Scientist: The target is a DUF3221 domain-containing protein from Salibacter.

Target sequence: MNISLITGLMLSSALFSCNSTSEGPCGYTDPMFVKMEITSIEPSDEEGIYNVWLQFDQSILAQEKQELGDLRNVKITSDYLTKNHLQEGITLTGKVSELTEGDCEPYVLSWNHGFTD

Starting binder: LDLEAAQRAFLADFLENHGIDDPEVQEAMEDIVVENGGGRDLDAVKEALKAFLLELYGPEKEYLVDYFEDDYNYFMQQVRLERARERRRRLQ

Here is the predicted structure of the unmutated complex.
């Protein structure tokens, strides 16, 4: 019973959150499937590391090109490119939720594509 | 929604994206769509096409099966969204 927690399952959690509160609750849109095209692969300023530029088809991320290494928080070596078969013109897929409420990250991106690190 | 036509368009885009310029491969994949409920059974089409790609391109390009599955899952979402929109229009 809880409480509805179950919440209300989850519904009543919107009622309030006195959580531990280092940040207030964050609201996001329902996830939206997105595609992103690798438009170019270029050497970065760091030796042996590449920038893999992506153009998203929709969402806030489509407003400008994004860099795969930044989005995944990894350094993209030539081995990474080879293992994951990353080439210009290949598309990747993912899901994006965009922030609607709270002082939180502007989006949450999750990847459909399986990467080998 | 003409699902067979949507499937054919999906296949053309997928093959072009991966540089597969072989009309016989495209035709074989289209035949698989037709053989699986005229393309209406999305899960059956997905698994049959995965098996075809694995047999045709594995072991050297086995990664194409993973790319196909990712792209096909996106395609399935688009189909489900369109079906939901059609259902809402009929209720109004």
């Amino acid at each position: 019973m809880n409480i509805s927690l179950i919440t209300g399952l989850m519904l009543s959690s919107a009622l309030f959150s006195c959580n531990s509160t280092s940040e207030g609750p964050c609201g996001y849109t329902d996830p939206m499937f997105v595609k992103m095209e690798i438009t170019s692969i270029e050497p970065s300023d760091e030796e042996g590391i590449y920038n893999v530029w992506l153009q998203f088809d929709q969402s806030i991320l489509a407003q400008e090109k994004q860099e795969l290494g930044d989005l995944r928080n990894v350094k993209i070596t030539s081995d990474y490119l080879t293992k994951n078969h990353l080439q210009e013109g290949i598309t990747l897929t993912g899901k994006v939720s965009e922030l609607t409420e709270g002082d939180c990250e502007p989006y949450v991106l999750s990847w459909n594509h399986g990467f080998t690190d | 929604l003409d699902l067979e036509a949507a499937q054919r368009a999906f296949l053309a885009d997928f093959l072009e994206n991966h540089g597969i310029d072989d009309p016989e491969v495209q035709e074989a994949m289209e035949d698989i769509v037709v053989e699986n409920g005229g393309g209406r059974d999305l899960d059956a089409v997905k698994e049959a096409l995965k098996a075809f790609l694995l047999e045709l391109y594995g072991p050297e390009k086995e990664y194409l099966v993973d790319y196909f599955e990712d792209d096909y899952n996106y395609f399935m979402q688009q189909v489900r969204l369109e079906r939901a929109r059609e259902r809402r229009r009929r209720l109004q």

Colleague: All the structures and effects we discuss are a structural model's predictions, unverified by measurement.

Scientist: The binder's Asp70 rests against the target's Asn112 and His113. Its Tyr74 lies on Phe33, Val34 and Lys35 and hydrogen-bonds to Asp57. Tell me whether Asp70 to Ile with Tyr74 to Glu affects binding.

Colleague: It seems to: predicted binding weakens, and the mutant has no reliable placement on the target. Glu removes a ring and could repel the target's Asp57, while Ile cannot hydrogen-bond through its side chain. Either could be responsible.

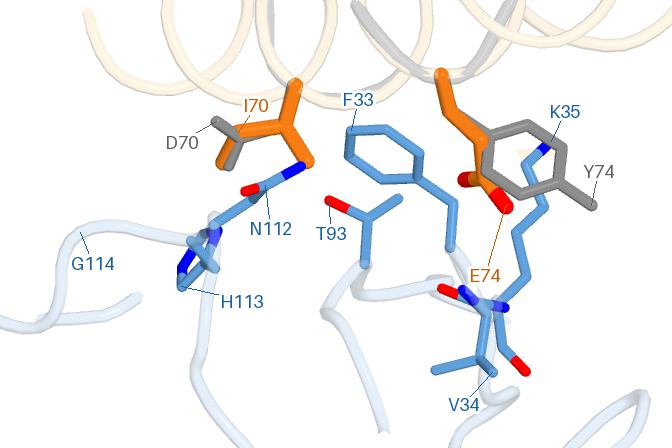
Asp70 to Ile and Tyr74 to Glu, with old side chains gray, new ones orange, and target residues including Phe33 and His113 blue. In every panel, a dashed line is a polar contact in that particular model; the text goes by what most predictions agree on, which may be fewer bonds.

Scientist: The binder's Tyr63 leans on the target's His85. Does Tyr63 to Asn make a better or a worse binder?

Colleague: A better one, as modelled, so this becomes the parent sequence. Asn63 sits against the target's Gly114 and hydrogen-bonds to its backbone, which a short amide probably reaches more comfortably than a bulky ring. Elsewhere, the binder's Asn17 gains a bond to the Thr91 backbone and Asp71 gains one to Thr93, while Tyr67 lets go of Asn84 and Ile90.

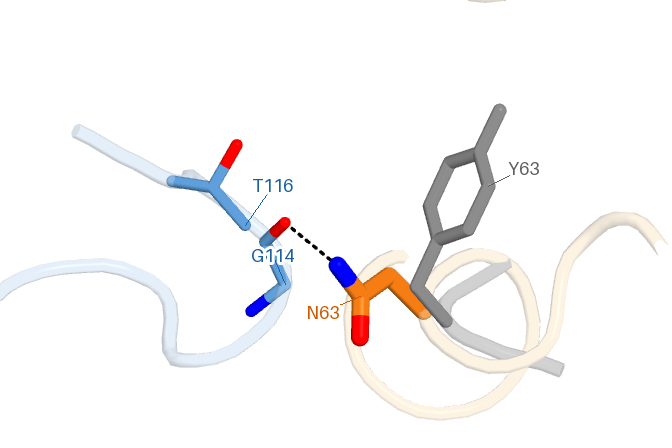
Tyr63 to Asn beside the target's Gly114 and Thr116.

Scientist: Asn63 has that Gly114 bond, and our Asp70 now touches Thr93 and Asn112 and bonds to the side chain and backbone of His113. Is the interaction likely to be reinforced by Asn63 to Thr with Asp70 to Asn?

Colleague: No, likely badly undermined, with no dependable pose predicted. Thr may be too short to reach Gly114, and Asn lacks Asp's charge and swaps an acceptor oxygen for a donor. This mutant cannot separate those effects.

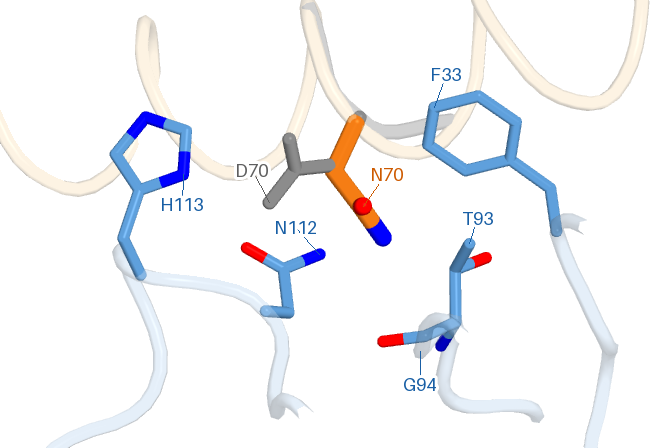
Asp70 to Asn near the target's Thr93, Asn112 and His113.

Scientist: With our Asp70 holding His113 and Tyr74 covering Phe33 through Lys35, is Asp70 to Gln with Tyr74 to Ala deleterious?

Colleague: Yes, severely so in the prediction, which finds no convincing way to dock it. Ala would leave that target strand uncovered, and the longer, neutral Gln may fit His113 poorly.

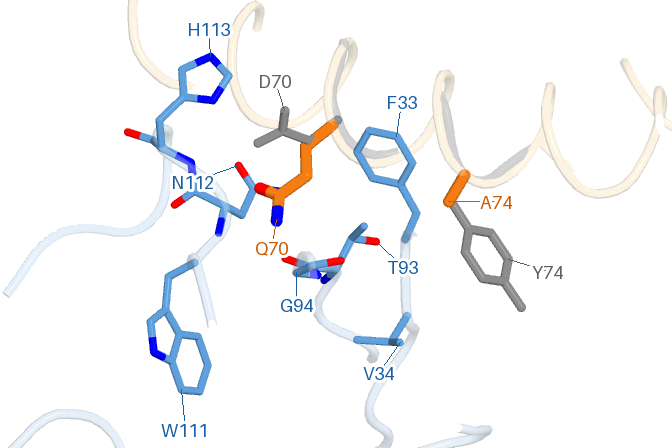
Asp70 to Gln and Tyr74 to Ala near the target's Phe33, Val34 and His113.

Scientist: Our Asp71 bonds to the target's Thr93, and Tyr74 to its Asp57. Would Asp71 to Glu with Tyr74 to Asp help or hurt?

Colleague: Hurt, greatly, by the model's estimate, and the pose becomes uncertain. Glu keeps the charge but may overshoot Thr93, while Asp offers little of tyrosine's packing surface.

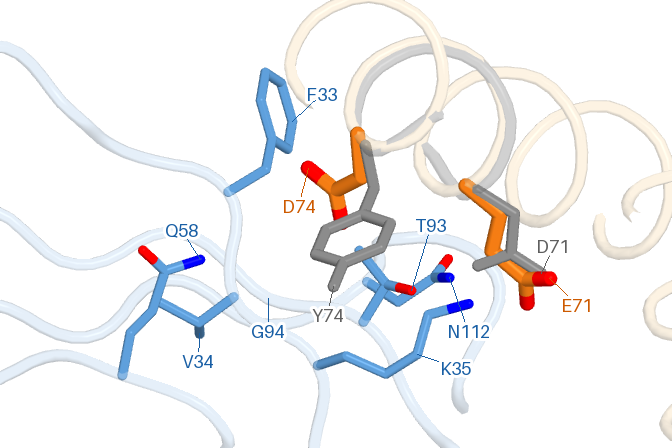
Asp71 to Glu and Tyr74 to Asp near the target's Phe33, Lys35 and Thr93.

Scientist: The binder's Asp66 sits against the target's His113. Would the Asp66 to Lys mutant bind better or worse than the parent sequence?

Colleague: Far worse, the model predicts, with no trustworthy pose. This single mutation both lengthens the side chain and reverses its charge, so I infer that a short acid suits the spot beside His113.

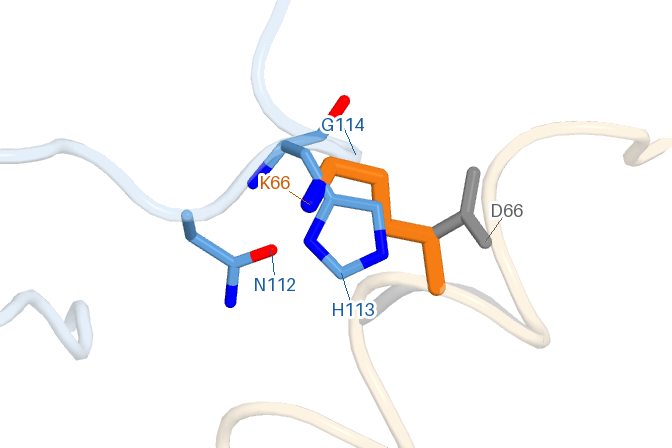
Asp66 to Lys beside the target's Asn112, His113 and Gly114.

Scientist: Our Asp31, on the second helix, makes no lasting contact with the target. Tell me whether Asp31 to Arg affects binding.

Colleague: It seems to: predicted binding improves, and the mutation joins the parent sequence. Arg31 doesn't engage the target either, so contacts don't explain it. Both proteins are acidic overall, and less negative charge might ease their repulsion.

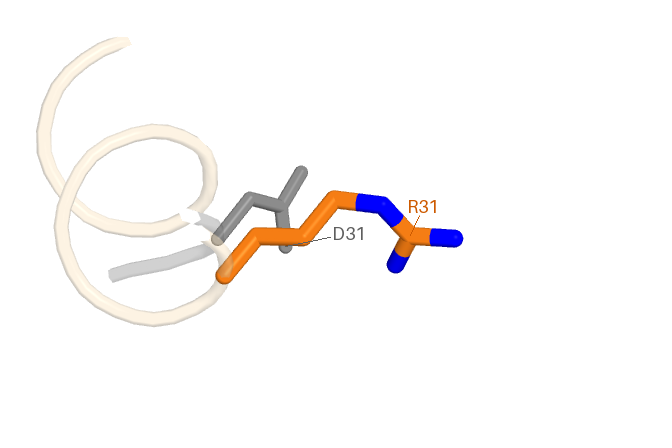
Asp31 to Arg, with no target residue near enough to show.

Scientist: Our Gln77 lies against the target's Phe33 and bonds to its backbone, close to where Tyr74 packs. Do Tyr74 to Asp and Gln77 to Lys together give a better or a worse binder?

Colleague: A much worse one is expected, and it finds no clear position on the target. Both mutations put charges beside the nonpolar Phe33, which may spoil that patch, though their shares are unknown.

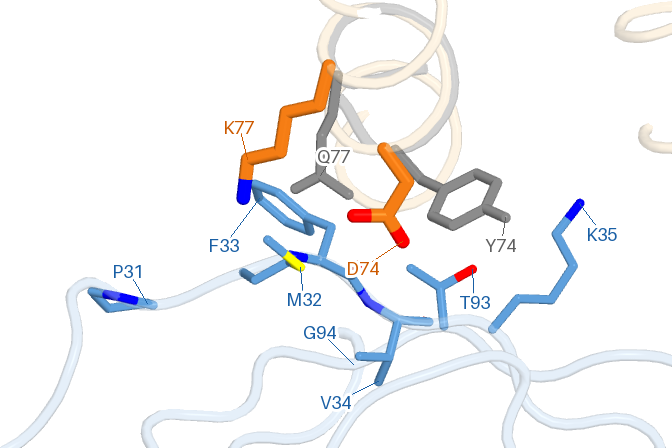
Tyr74 to Asp and Gln77 to Lys near the target's Met32, Phe33 and Val34.

Scientist: In the current parent sequence, His18 has no consistent target contact, and Tyr67 touches the target's Gly114 and bonds to its backbone. Is the interaction likely to be reinforced by His18 to Arg with Tyr67 to Phe?

Colleague: Yes, likely reinforced, and both are carried forward. Arg18 reaches the backbone of the target's Asn84, and Phe67 nestles against His113 and Phe115. Arginine's length and a more nonpolar ring could each help, but neither can be credited alone.

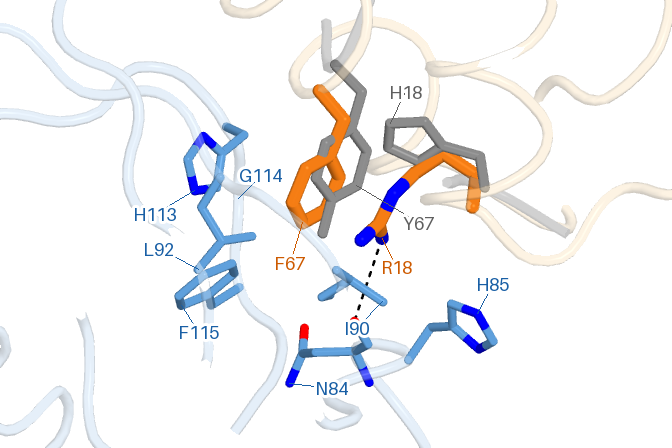
His18 to Arg and Tyr67 to Phe near the target's Asn84, His113 and Phe115.

Scientist: Our Glu16, on the first helix, only grazes the target's His85. Is Glu16 to Arg deleterious?

Colleague: No, it is predicted to be advantageous, and it enters the parent sequence. Arg16 just brushes His85 too, so no new contact accounts for the gain. As at position 31, overall charge may be the reason.

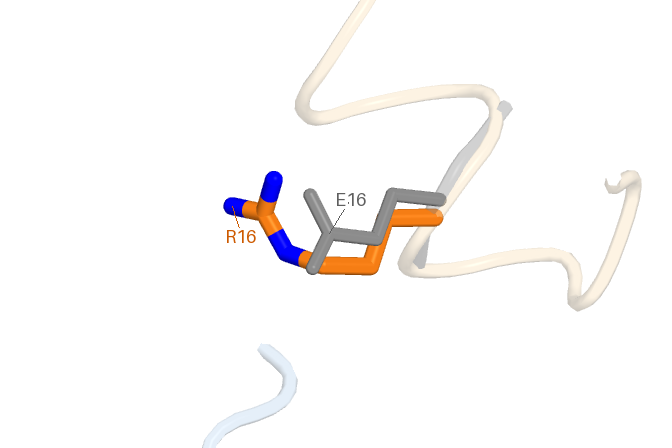
Glu16 to Arg, with no target residue close enough to appear.

Scientist: Our Arg18 now makes only glancing contact with the target's Asn84, His85, Ile90 and Leu92. Would Arg18 to Met help or hurt?

Colleague: Hurt a great deal, according to the model, which no longer settles on a pose. Such light contacts hardly explain that. Perhaps this position needs a polar group, which both His and Arg supply.

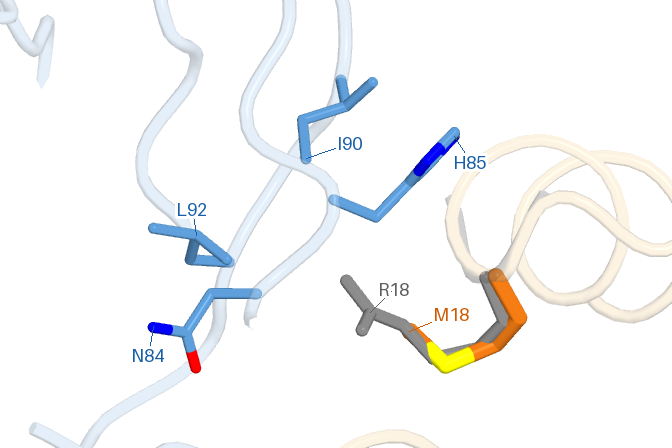
Arg18 to Met near the target's Asn84, His85, Ile90 and Leu92.

Scientist: Our Tyr74 currently covers Phe33, Val34, Lys35 and Thr93, and still bonds to Asp57. Would Tyr74 to Phe bind better or worse than the parent sequence?

Colleague: Worse, in the prediction. Phe74 keeps the same packing but has no hydroxyl for the target's Asp57, which suggests that this hydrogen bond contributes.

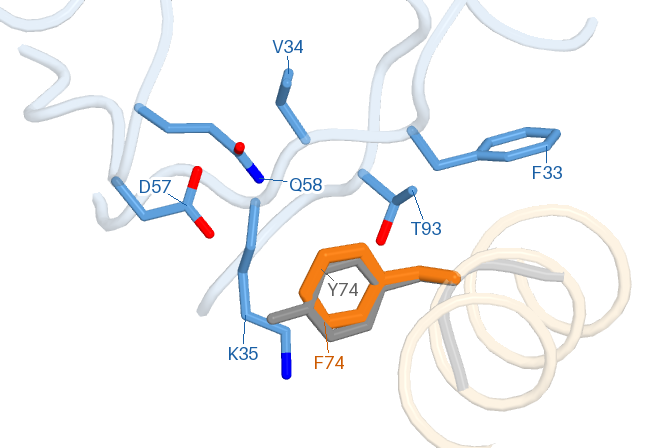
Tyr74 to Phe among the target's Phe33, Val34, Lys35, Asp57 and Thr93.

Scientist: Our Asp66 touches His113, and Asp71 now bonds to both Thr93 and Asn112. Tell me whether Asp66 to Thr with Asp71 to Asn affects binding.

Colleague: It seems to: modelled binding weakens sharply, leaving no credible pose. Both mutations remove a carboxylate facing the target's Asn112 and His113 loop. Those local interactions may outweigh any benefit from reducing negative charge, though I can't say which loss matters more.

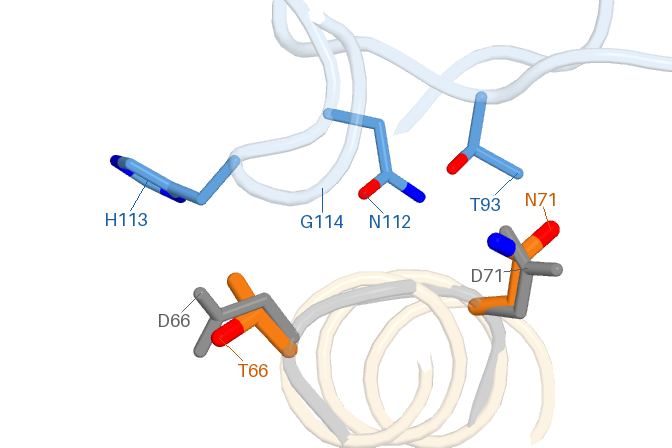
Asp66 to Thr and Asp71 to Asn near the target's Thr93, Asn112 and His113.

Scientist: Back to our Tyr74, with its ring on the Phe33 strand and its bond to Asp57. Does Tyr74 to Val make a better or a worse binder?

Colleague: A far worse one, as computed, with no well-defined pose. Val is nonpolar, but probably too small to cover the surface that Tyr and Phe both span.

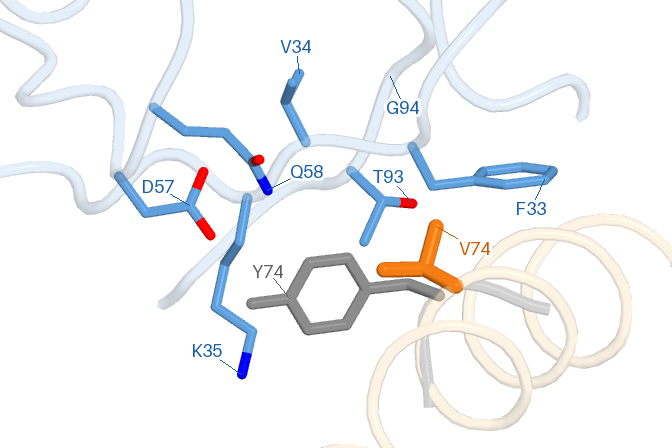
Tyr74 to Val near the target's Phe33, Lys35, Asp57 and Thr93.

Scientist: And is the interaction likely to be reinforced by Tyr74 to Asn, at that same site?

Colleague: No, likely greatly undermined, and again the model can't place it with confidence. Asn can donate a hydrogen bond, but it is probably too short for the target's Asp57 and supplies no ring.

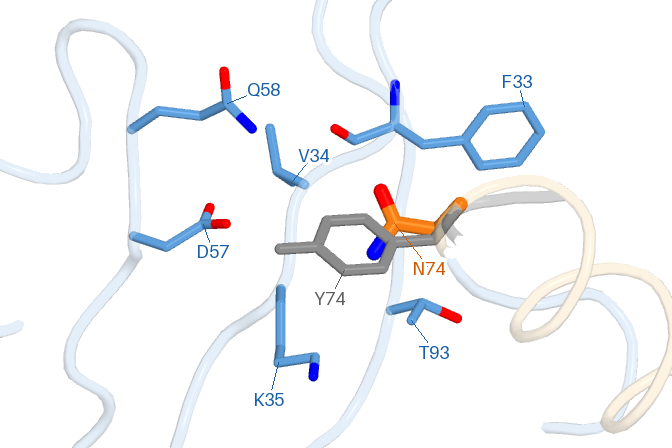
Tyr74 to Asn near the target's Phe33, Val34, Lys35 and Asp57.

Scientist: Our Phe67 now rests on the target's Asn112, Gly114 and Phe115, and its backbone bonds to Asn112. Is Phe67 to Leu deleterious?

Colleague: Yes, strongly deleterious in the model. Leu67 touches only Gly114. The binder's Asp66 picks up a backbone bond to Asn112, but Asp70 loses its bonds to His113. An aromatic ring here probably helps seat the helix against that loop.

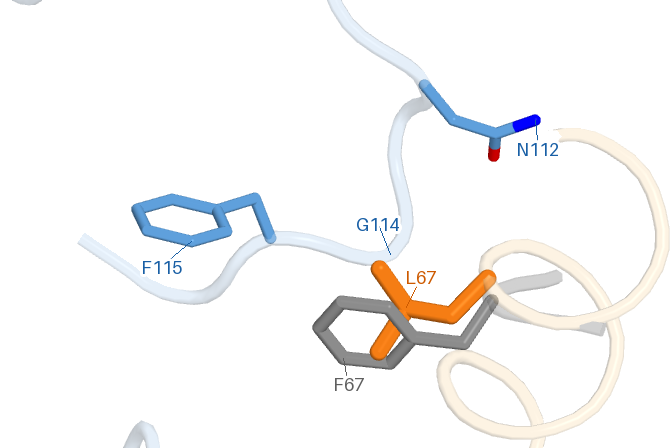
Phe67 to Leu beside the target's Asn112, Gly114 and Phe115.

Scientist: Which design comes out best overall?

Colleague: The one carrying Glu16 to Arg, His18 to Arg, Asp31 to Arg, Tyr63 to Asn and Tyr67 to Phe. It is predicted to bind far better than the starting binder, with a confidently modelled interface.

Final binder: LDLEAAQRAFLADFLRNRGIDDPEVQEAMERIVVENGGGRDLDAVKEALKAFLLELYGPEKENLVDFFEDDYNYFMQQVRLERARERRRRLQ

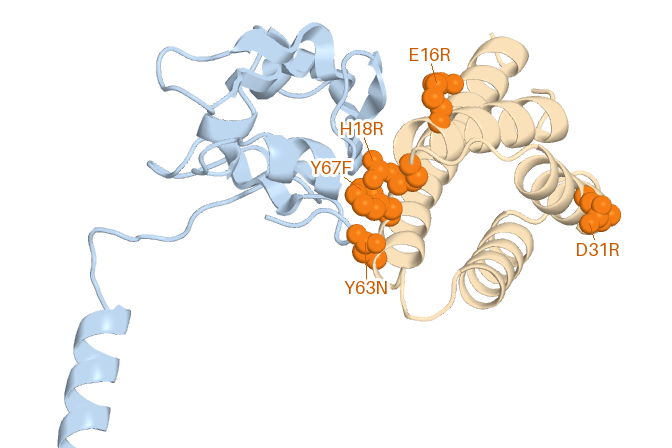
The whole final complex, with the target pale blue, the binder pale orange and the side chains that differ from the start as orange spheres.

Scientist: So what does this target want from a binder?

Colleague: The predictions favor an interface carried mainly by the binder's fourth helix. They want Tyr at 74, its ring on the target's Phe33 through Lys35 and its hydroxyl on Asp57, with Asn73 and Gln77 also touching Phe33. Along the target's loop from Asn112 to Phe115, they favor a short amide at 63, an aromatic ring at 67, and Asp at 66, 70 and 71. The case for Asp70, Asp71 and Gln77 is less certain, since they were only changed in pairs of mutations.

On the binder's first helix, Asn17 bonds to the target's Thr91, and Arg is favored at 18. Outside the main contacts, Arg is preferred to the acids at 16 and 31, but that preference doesn't extend to Lys at 66. The predictions also argue against Met at 18, Leu at 67, and small or acidic side chains at 74.